Interviewer: How does a small protein grip a surface where exposed strand backbone and nonpolar side chains lie among charges of both signs? That is the problem for this 67-residue minibinder, whose target is a transmembrane protein from Aliidongia, or possibly one domain of it.

The target is: MPPTSLVEDTHWGVRVMKASILLPALALVAGPARAELISCPDQLAVEERVVQMPDGWQSFQNQAEHPLAGVSLFEGLPSEQATLVPDSSRKQGKRIITSRITSWNLPTSREGYWLACLYGGTGMVVARKLPDGVKSCRVESDATTDPPSPVRIECR

The starting binder is: MRFRSRIKGPNLVVFNDNGEEYIFPLKELLKMVDDDEDKKIIRDPPRYPGEIAYIVLKFLDDDDDDD

The two are predicted to dock like this:
Amino acid sequence: MPPTSLVEDTHWGVRVMKASILLPALALVAGPARAELISCPDQLAVEERVVQMPDGWQSFQNQAEHPLAGVSLFEGLPSEQATLVPDSSRKQGKRIITSRITSWNLPTSREGYWLACLYGGTGMVVARKLPDGVKSCRVESDATTDPPSPVRIECR
Amino acid sequence: MRFRSRIKGPNLVVFNDNGEEYIFPLKELLKMVDDDEDKKIIRDPPRYPGEIAYIVLKFLDDDDDDD
Repeated sequence: MPPTSLVEDTHWGVRVMKASILLPALALVAGPARAELISCPDQLAVEERVVQMPDGWQSFQNQAEHPLAGVSLFEGLPSEQATLVPDSSRKQGKRIITSRITSWNLPTSREGYWLACLYGGTGMVVARKLPDGVKSCRVESDATTDPPSPVRIECR
Repeated sequence: MRFRSRIKGPNLVVFNDNGEEYIFPLKELLKMVDDDEDKKIIRDPPRYPGEIAYIVLKFLDDDDDDD
């Protein structure tokens, strides 16, 4: 009579089974880069001066306050006048045009980018340098006004 | 290729990354463009050099023959 085969499972499992305790639940995953909303001042009060007065003339400023009239982007300082051409500028509205959406892609630039608020009746602008790493800006303007008025400015 | 723009006297100057300049007399741009809203932009050049350049470049691209 053959002996019953004894099954002795070899067995040395590692009983140290840690549920992987280093829970990768450190989901400090920052979501996608958040768009920054920018607000231009609705009005700009400026004092303007003629730098070189022509003989026989005098200068006077008859309007000091100027309404917001646009947004532009510059590569480098706005005073260097390298105004970016938008990648897109589209009118929206099917029967009646109600808005204009302008956008720029911003590839890395050693000079950086400046966003400028533009004002009616003056060449004076206010501007701020965009943080490095901003990759695009989008401006929505109310196209029912003349000039169209910026209502939302987002950079991301 | 990336374009920048500025107004210089009676002209729109569009320039690329290599510094090559393309010069468009502003009064000729008004003759090219039929859209009334685009004409308003072209009539205020110091404020809108980037937008005027966009309009011009798009117009020239649309006029290209498909040869």

Designer: It has to cover nonpolar surface while giving partners to the polar groups it takes out of water. Every structure and binding effect we discuss is computed, not measured.

Interviewer: In the first round, does Lys40Ala/Ala53Val improve binding?

Designer: No, predicted binding is far worse. In the starting binder, Lys40 in helix 2 forms a salt bridge with target Asp146, and Ala53 in helix 3 rests on target Val85. The variant cannot be placed reliably. Lost charge pairing or crowding could be responsible, but the two mutations aren't separated.

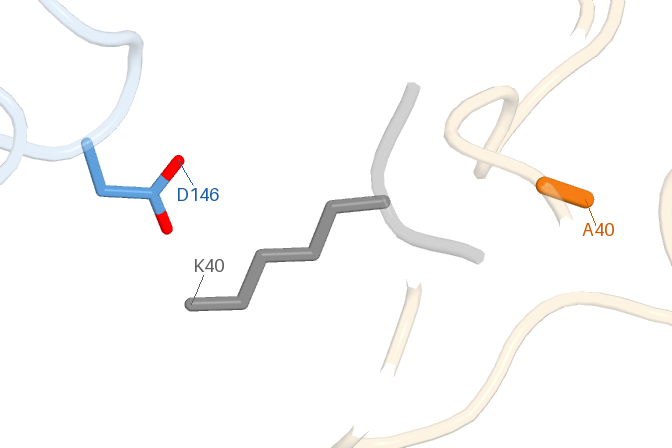
Lys40Ala near target Asp146, overlaid on the earlier pose, with the old side chain gray, the new one orange and the target blue. Only one of the repeated predictions is pictured each time, with dashes for its possible hydrogen bonds; a bond that most other predictions lack is treated as absent in the text.

Interviewer: Describe how Lys40Met/Tyr54Lys binds compared with the starting design.

Designer: Much more weakly, by prediction, again with no dependable binding position. Methionine cannot keep the salt bridge, and lysine replaces a helix 3 ring that lies against target Pro86, Ser88 and Ser89. Either loss might matter.

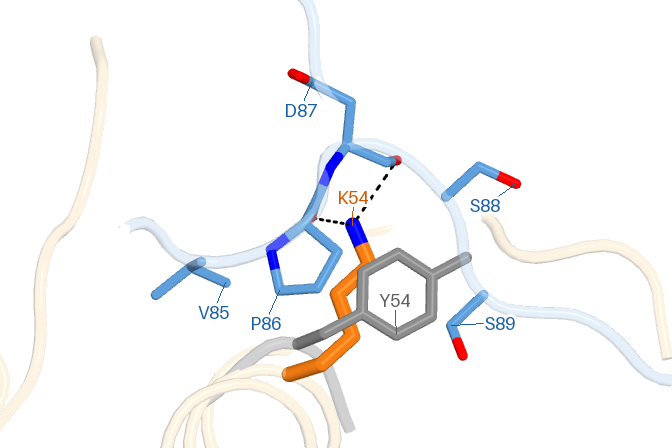
Tyr54Lys beside the target stretch from Val85 to Ser89.

Interviewer: Should Arg47Val be avoided?

Designer: Not necessarily; it's predicted to be neutral here, so the starting design stays. This loop arginine touches target Leu118 and Gly120 and hydrogen-bonds to the backbone of Tyr119. Valine makes no lasting contact, and the contacts don't explain why that costs so little.

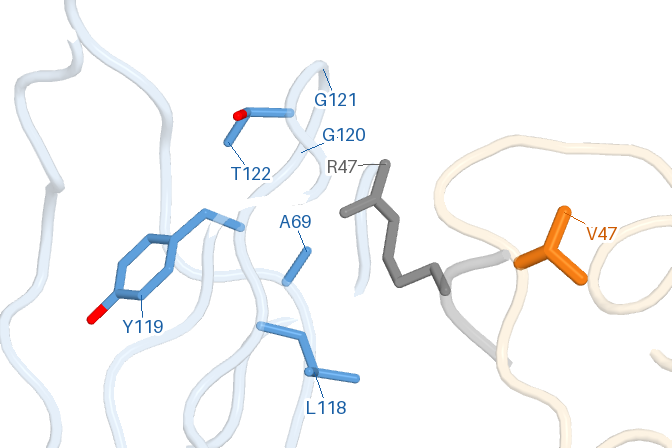
Arg47Val with target Ala69 and Leu118 through Thr122.

Interviewer: True or false: with Ser5Ala, the binder no longer binds as well.

Designer: False; it's predicted to bind better, and Ala5 is carried forward. This strand 1 position keeps its backbone pairing with target Thr83. The serine hydroxyl's hydrogen bond goes, and the binder backbone now also bonds to the threonine side chain. Perhaps alanine lets the strands settle together better.

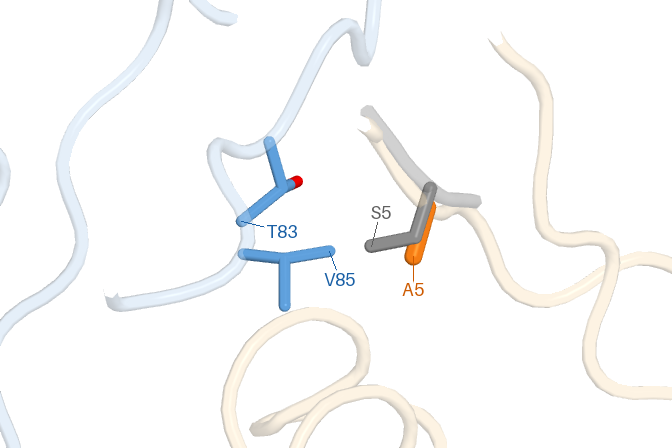
Ser5Ala next to target Thr83 and Val85.

Interviewer: Does Arg4Asn make the association less stable?

Designer: Yes, the modelled association is less stable than in the best design so far. Arg4, on binder strand 1, forms a salt bridge with target Glu75 and leans on Ala82. Asparagine only touches target Thr83, and is probably too short to reach the glutamate.

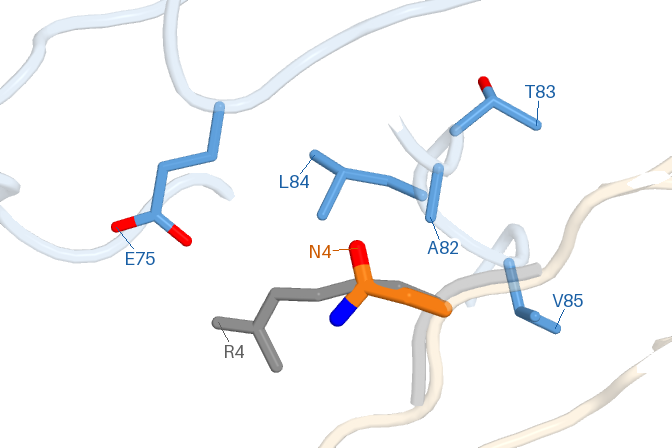
Arg4Asn among target Glu75, Ala82 and Thr83.

Interviewer: Does Glu51Met weaken or strengthen the association?

Designer: It strengthens it in the prediction, and is kept. Glu51 in helix 3 hydrogen-bonds to target Ser89 and Thr102, whereas methionine lies against Pro86, Ser89 and Arg100. A flexible, uncharged chain may be cheaper to bury there than a carboxylate. Elsewhere, binder Arg47 gains contact with target Gly120, while binder Arg43 loses a salt bridge to Asp146.

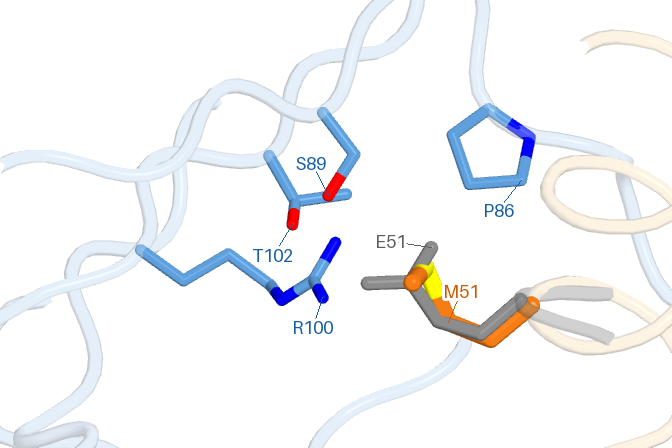
Glu51Met with target Pro86, Ser89, Arg100 and Thr102.

Interviewer: Does Ile41Tyr/Asp63Ala improve binding?

Designer: Yes, computed binding improves, and both join the best design so far. Ile41 in helix 2 only grazes target Arg100, but tyrosine rests against both Arg100 and Pro148. Binder Lys40 also gains contact with Pro148 and Arg43 regains its bridge, though Tyr48 and Met51 lose some packing. Position 63 has no stable contact either way, so the ring is a plausible cause, but no round isolates it.

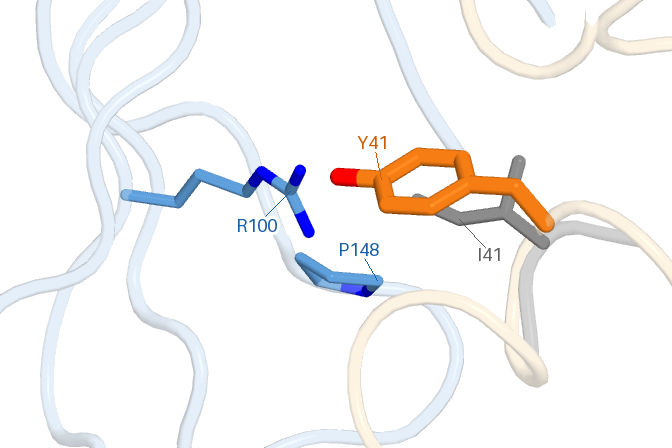
Ile41Tyr beside target Arg100 and Pro148.

Interviewer: Describe how Arg47His binds compared with the best design so far.

Designer: It's expected to bind far more weakly. Arg47 now lies along target Leu118, Tyr119 and Gly120, hydrogen-bonding to the backbones of Tyr119 and Thr122. The shorter histidine holds none of this, and new contacts from binder Pro46 and Tyr48 don't compensate. Valine's neutral result comes from an earlier design, so arginine may matter more now that it is more fully engaged.

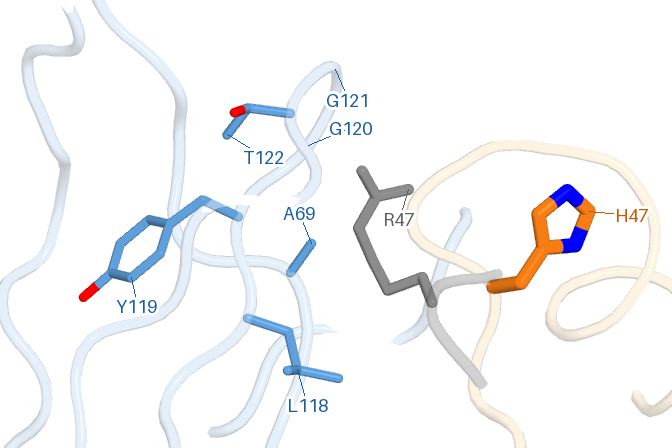
Arg47His near target Leu118, Tyr119, Gly120 and Thr122.

Interviewer: Should Arg4Tyr/Arg47Lys be avoided?

Designer: Not necessarily; the pair is neutral in the prediction and isn't adopted. Tyr4 hydrogen-bonds to target Glu75 in place of the salt bridge. Lys47 packs less broadly than arginine but keeps the bonds to the target backbone at Tyr119 and Thr122, suggesting that another long, positive donor can serve.

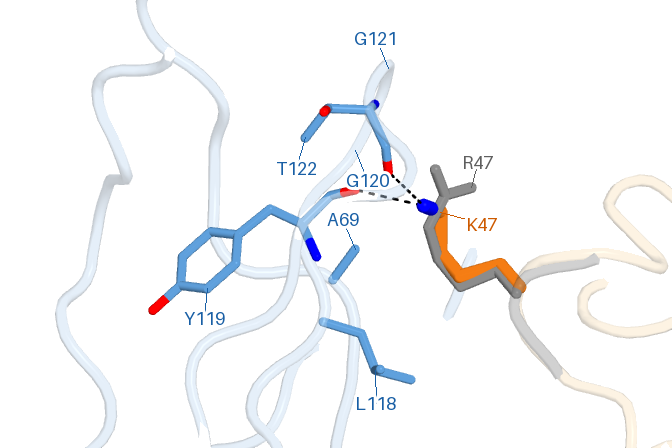
Arg47Lys with target Leu118, Tyr119 and Thr122.

Interviewer: True or false: with Arg4Tyr alone, the binder no longer binds as well.

Designer: False; modelled binding is about equal, and Arg4 stays. Tyrosine keeps contact with target Ala82 and Thr83, adds Leu84 and hydrogen-bonds to Glu75. Set beside asparagine, this suggests that reaching Glu75 matters more than carrying a charge.

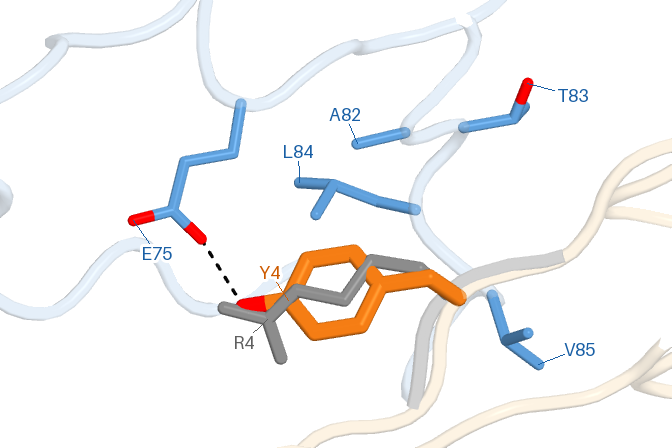
Arg4Tyr among target Glu75, Ala82, Thr83 and Leu84.

Interviewer: Does Tyr54Phe make the association less stable?

Designer: No, predicted stability is about the same, and Tyr54 remains. Phenylalanine loses the hydrogen bond to the backbone of target Ser89 but still covers Pro86, Ser88 and Ser89. The hydroxyl appears dispensable when the ring is there.

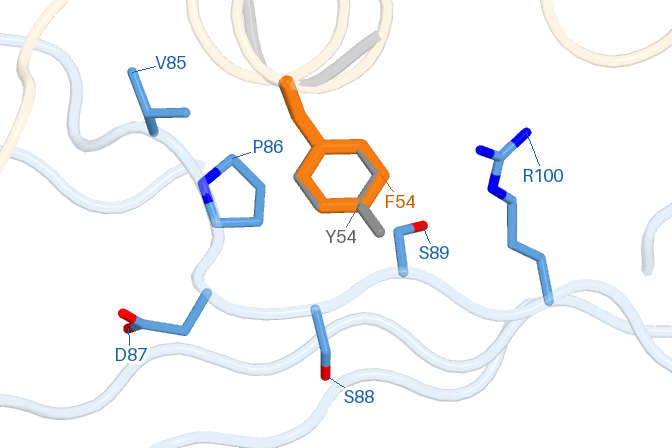
Tyr54Phe against target Pro86, Ser88 and Ser89.

Interviewer: Does Glu37Asn weaken or strengthen the association?

Designer: Neither, as computed. This helix 2 position still touches target Lys91 and Ile97, and asparagine adds hydrogen bonds to Arg100 and the Ala143 backbone. Some packing appears elsewhere too, but binder Ala5 loses its bond to the Thr83 side chain and Arg43 its salt bridge. The changes may cancel, and Glu37 stays.

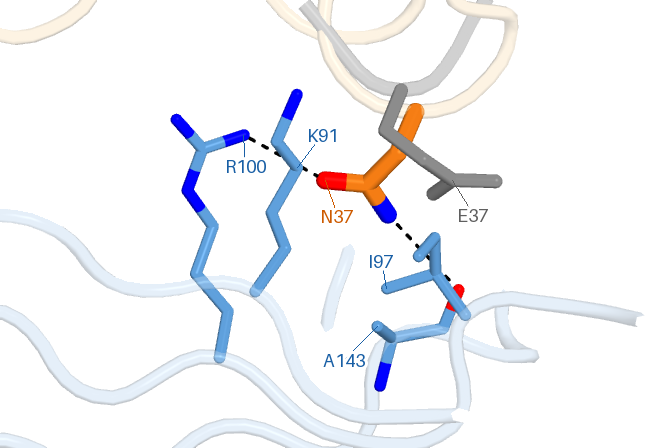
Glu37Asn with target Lys91, Ile97, Arg100 and Ala143.

Interviewer: Does Glu37Asp improve binding?

Designer: No, it's predicted to be roughly neutral and isn't kept. The shorter acid touches target Ile97 but no longer Lys91, while binder Arg6 gains a bond to the backbone of target Glu80. Position 37 seems tolerant of modest changes in length or charge.

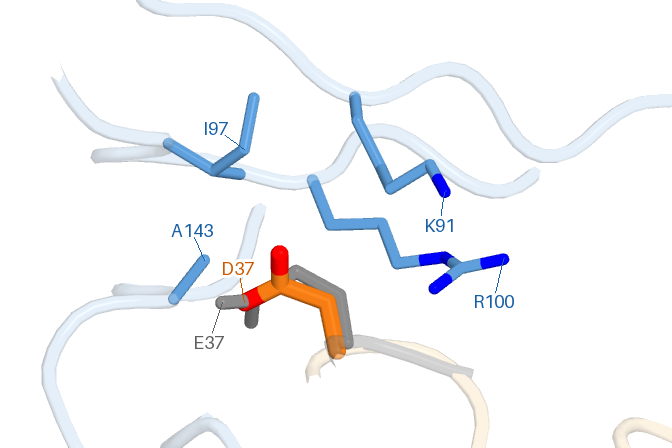
Glu37Asp near target Lys91 and Ile97.

Interviewer: Describe how Phe3Trp binds compared with the best design so far.

Designer: About as well, in the model, so Phe3 stays. Either residue in this loop rests on target Val85 and pairs with its backbone. Binder Arg2 picks up target Leu84 and a salt bridge to Asp87, with no evident benefit.

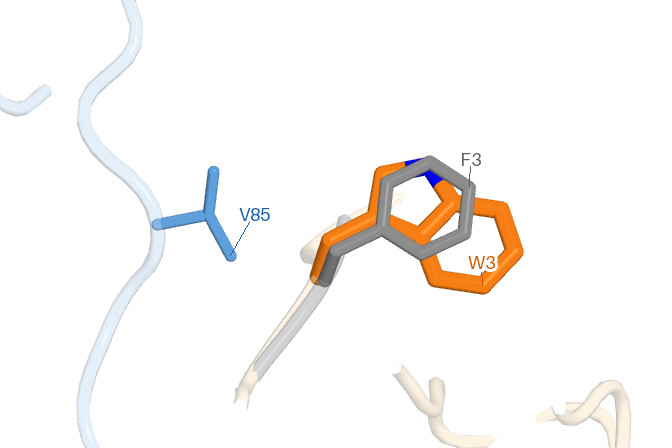
Phe3Trp beside target Val85.

Interviewer: Should Arg6His be avoided?

Designer: Not necessarily; expected binding is much the same, and Arg6 is retained. On strand 1 it only brushes target Glu80 and Gln81, and histidine only brushes Gln81, so there is probably little to lose.

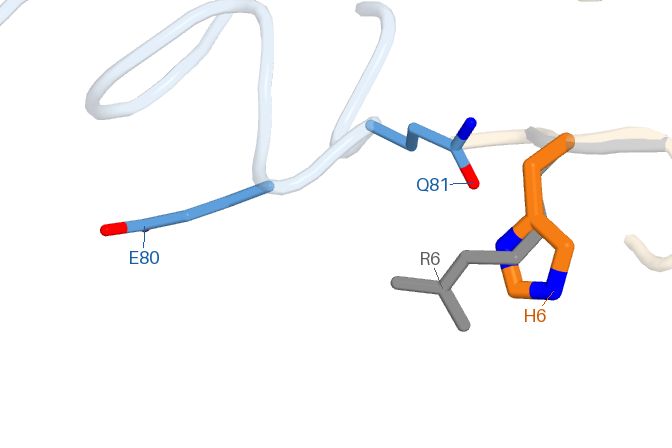
Arg6His near target Glu80 and Gln81.

Interviewer: True or false: with Arg47Trp, the binder no longer binds as well.

Designer: True, predicted binding is far weaker. Tryptophan loses arginine's hold on target Leu118, Tyr119, Gly120 and Thr122. Its neighbours gain some packing, but binder Asp38 loses its salt bridge to target Lys91, and binder Pro49 leaves Thr83. As with histidine, a rigid ring seems unable to deliver a donor to that backbone.

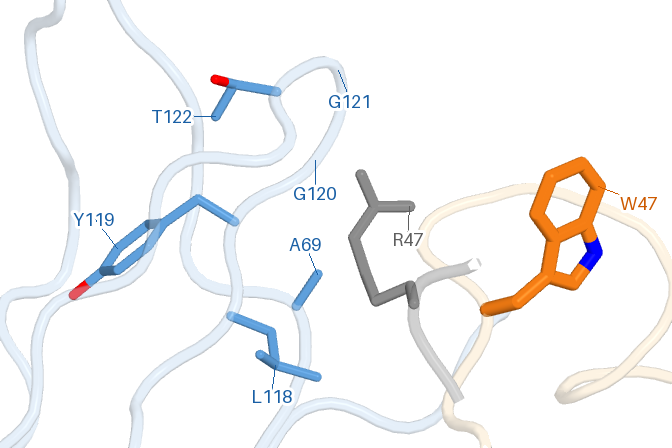
Arg47Trp with target Ala69 and Leu118 through Thr122.

Interviewer: Which design comes out best overall?

Designer: Ser5Ala/Ile41Tyr/Glu51Met/Asp63Ala, predicted to bind far better than the start, with a confidently modelled interface: MRFRARIKGPNLVVFNDNGEEYIFPLKELLKMVDDDEDKKYIRDPPRYPGMIAYIVLKFLDDADDDD

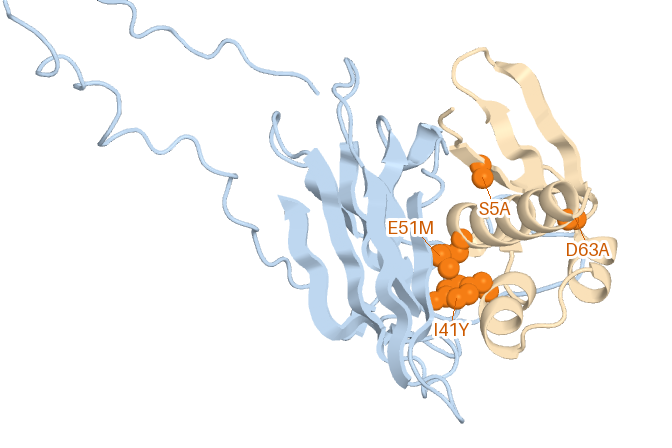
The final complex, with the target pale blue, the binder pale orange and the mutated side chains as orange spheres.

Interviewer: What does this target want from a binder?

Designer: The predictions favor backbone pairing from binder positions 3 and 5 to target Val85 and Thr83, with an aromatic ring at 3 and alanine over serine at 5. Position 4 does best reaching target Glu75, as arginine or tyrosine does. Near target Arg100, they favor methionine over glutamate at 51 and probably tyrosine at 41. Position 47 suits a long, positive donor to the target backbone, and either tyrosine or phenylalanine serves at 54. Positions 6 and 37 tolerate the changes tried.

They argue against asparagine at 4, histidine or tryptophan at 47, and replacing Lys40 together with either enlarging Ala53 or removing the ring at 54.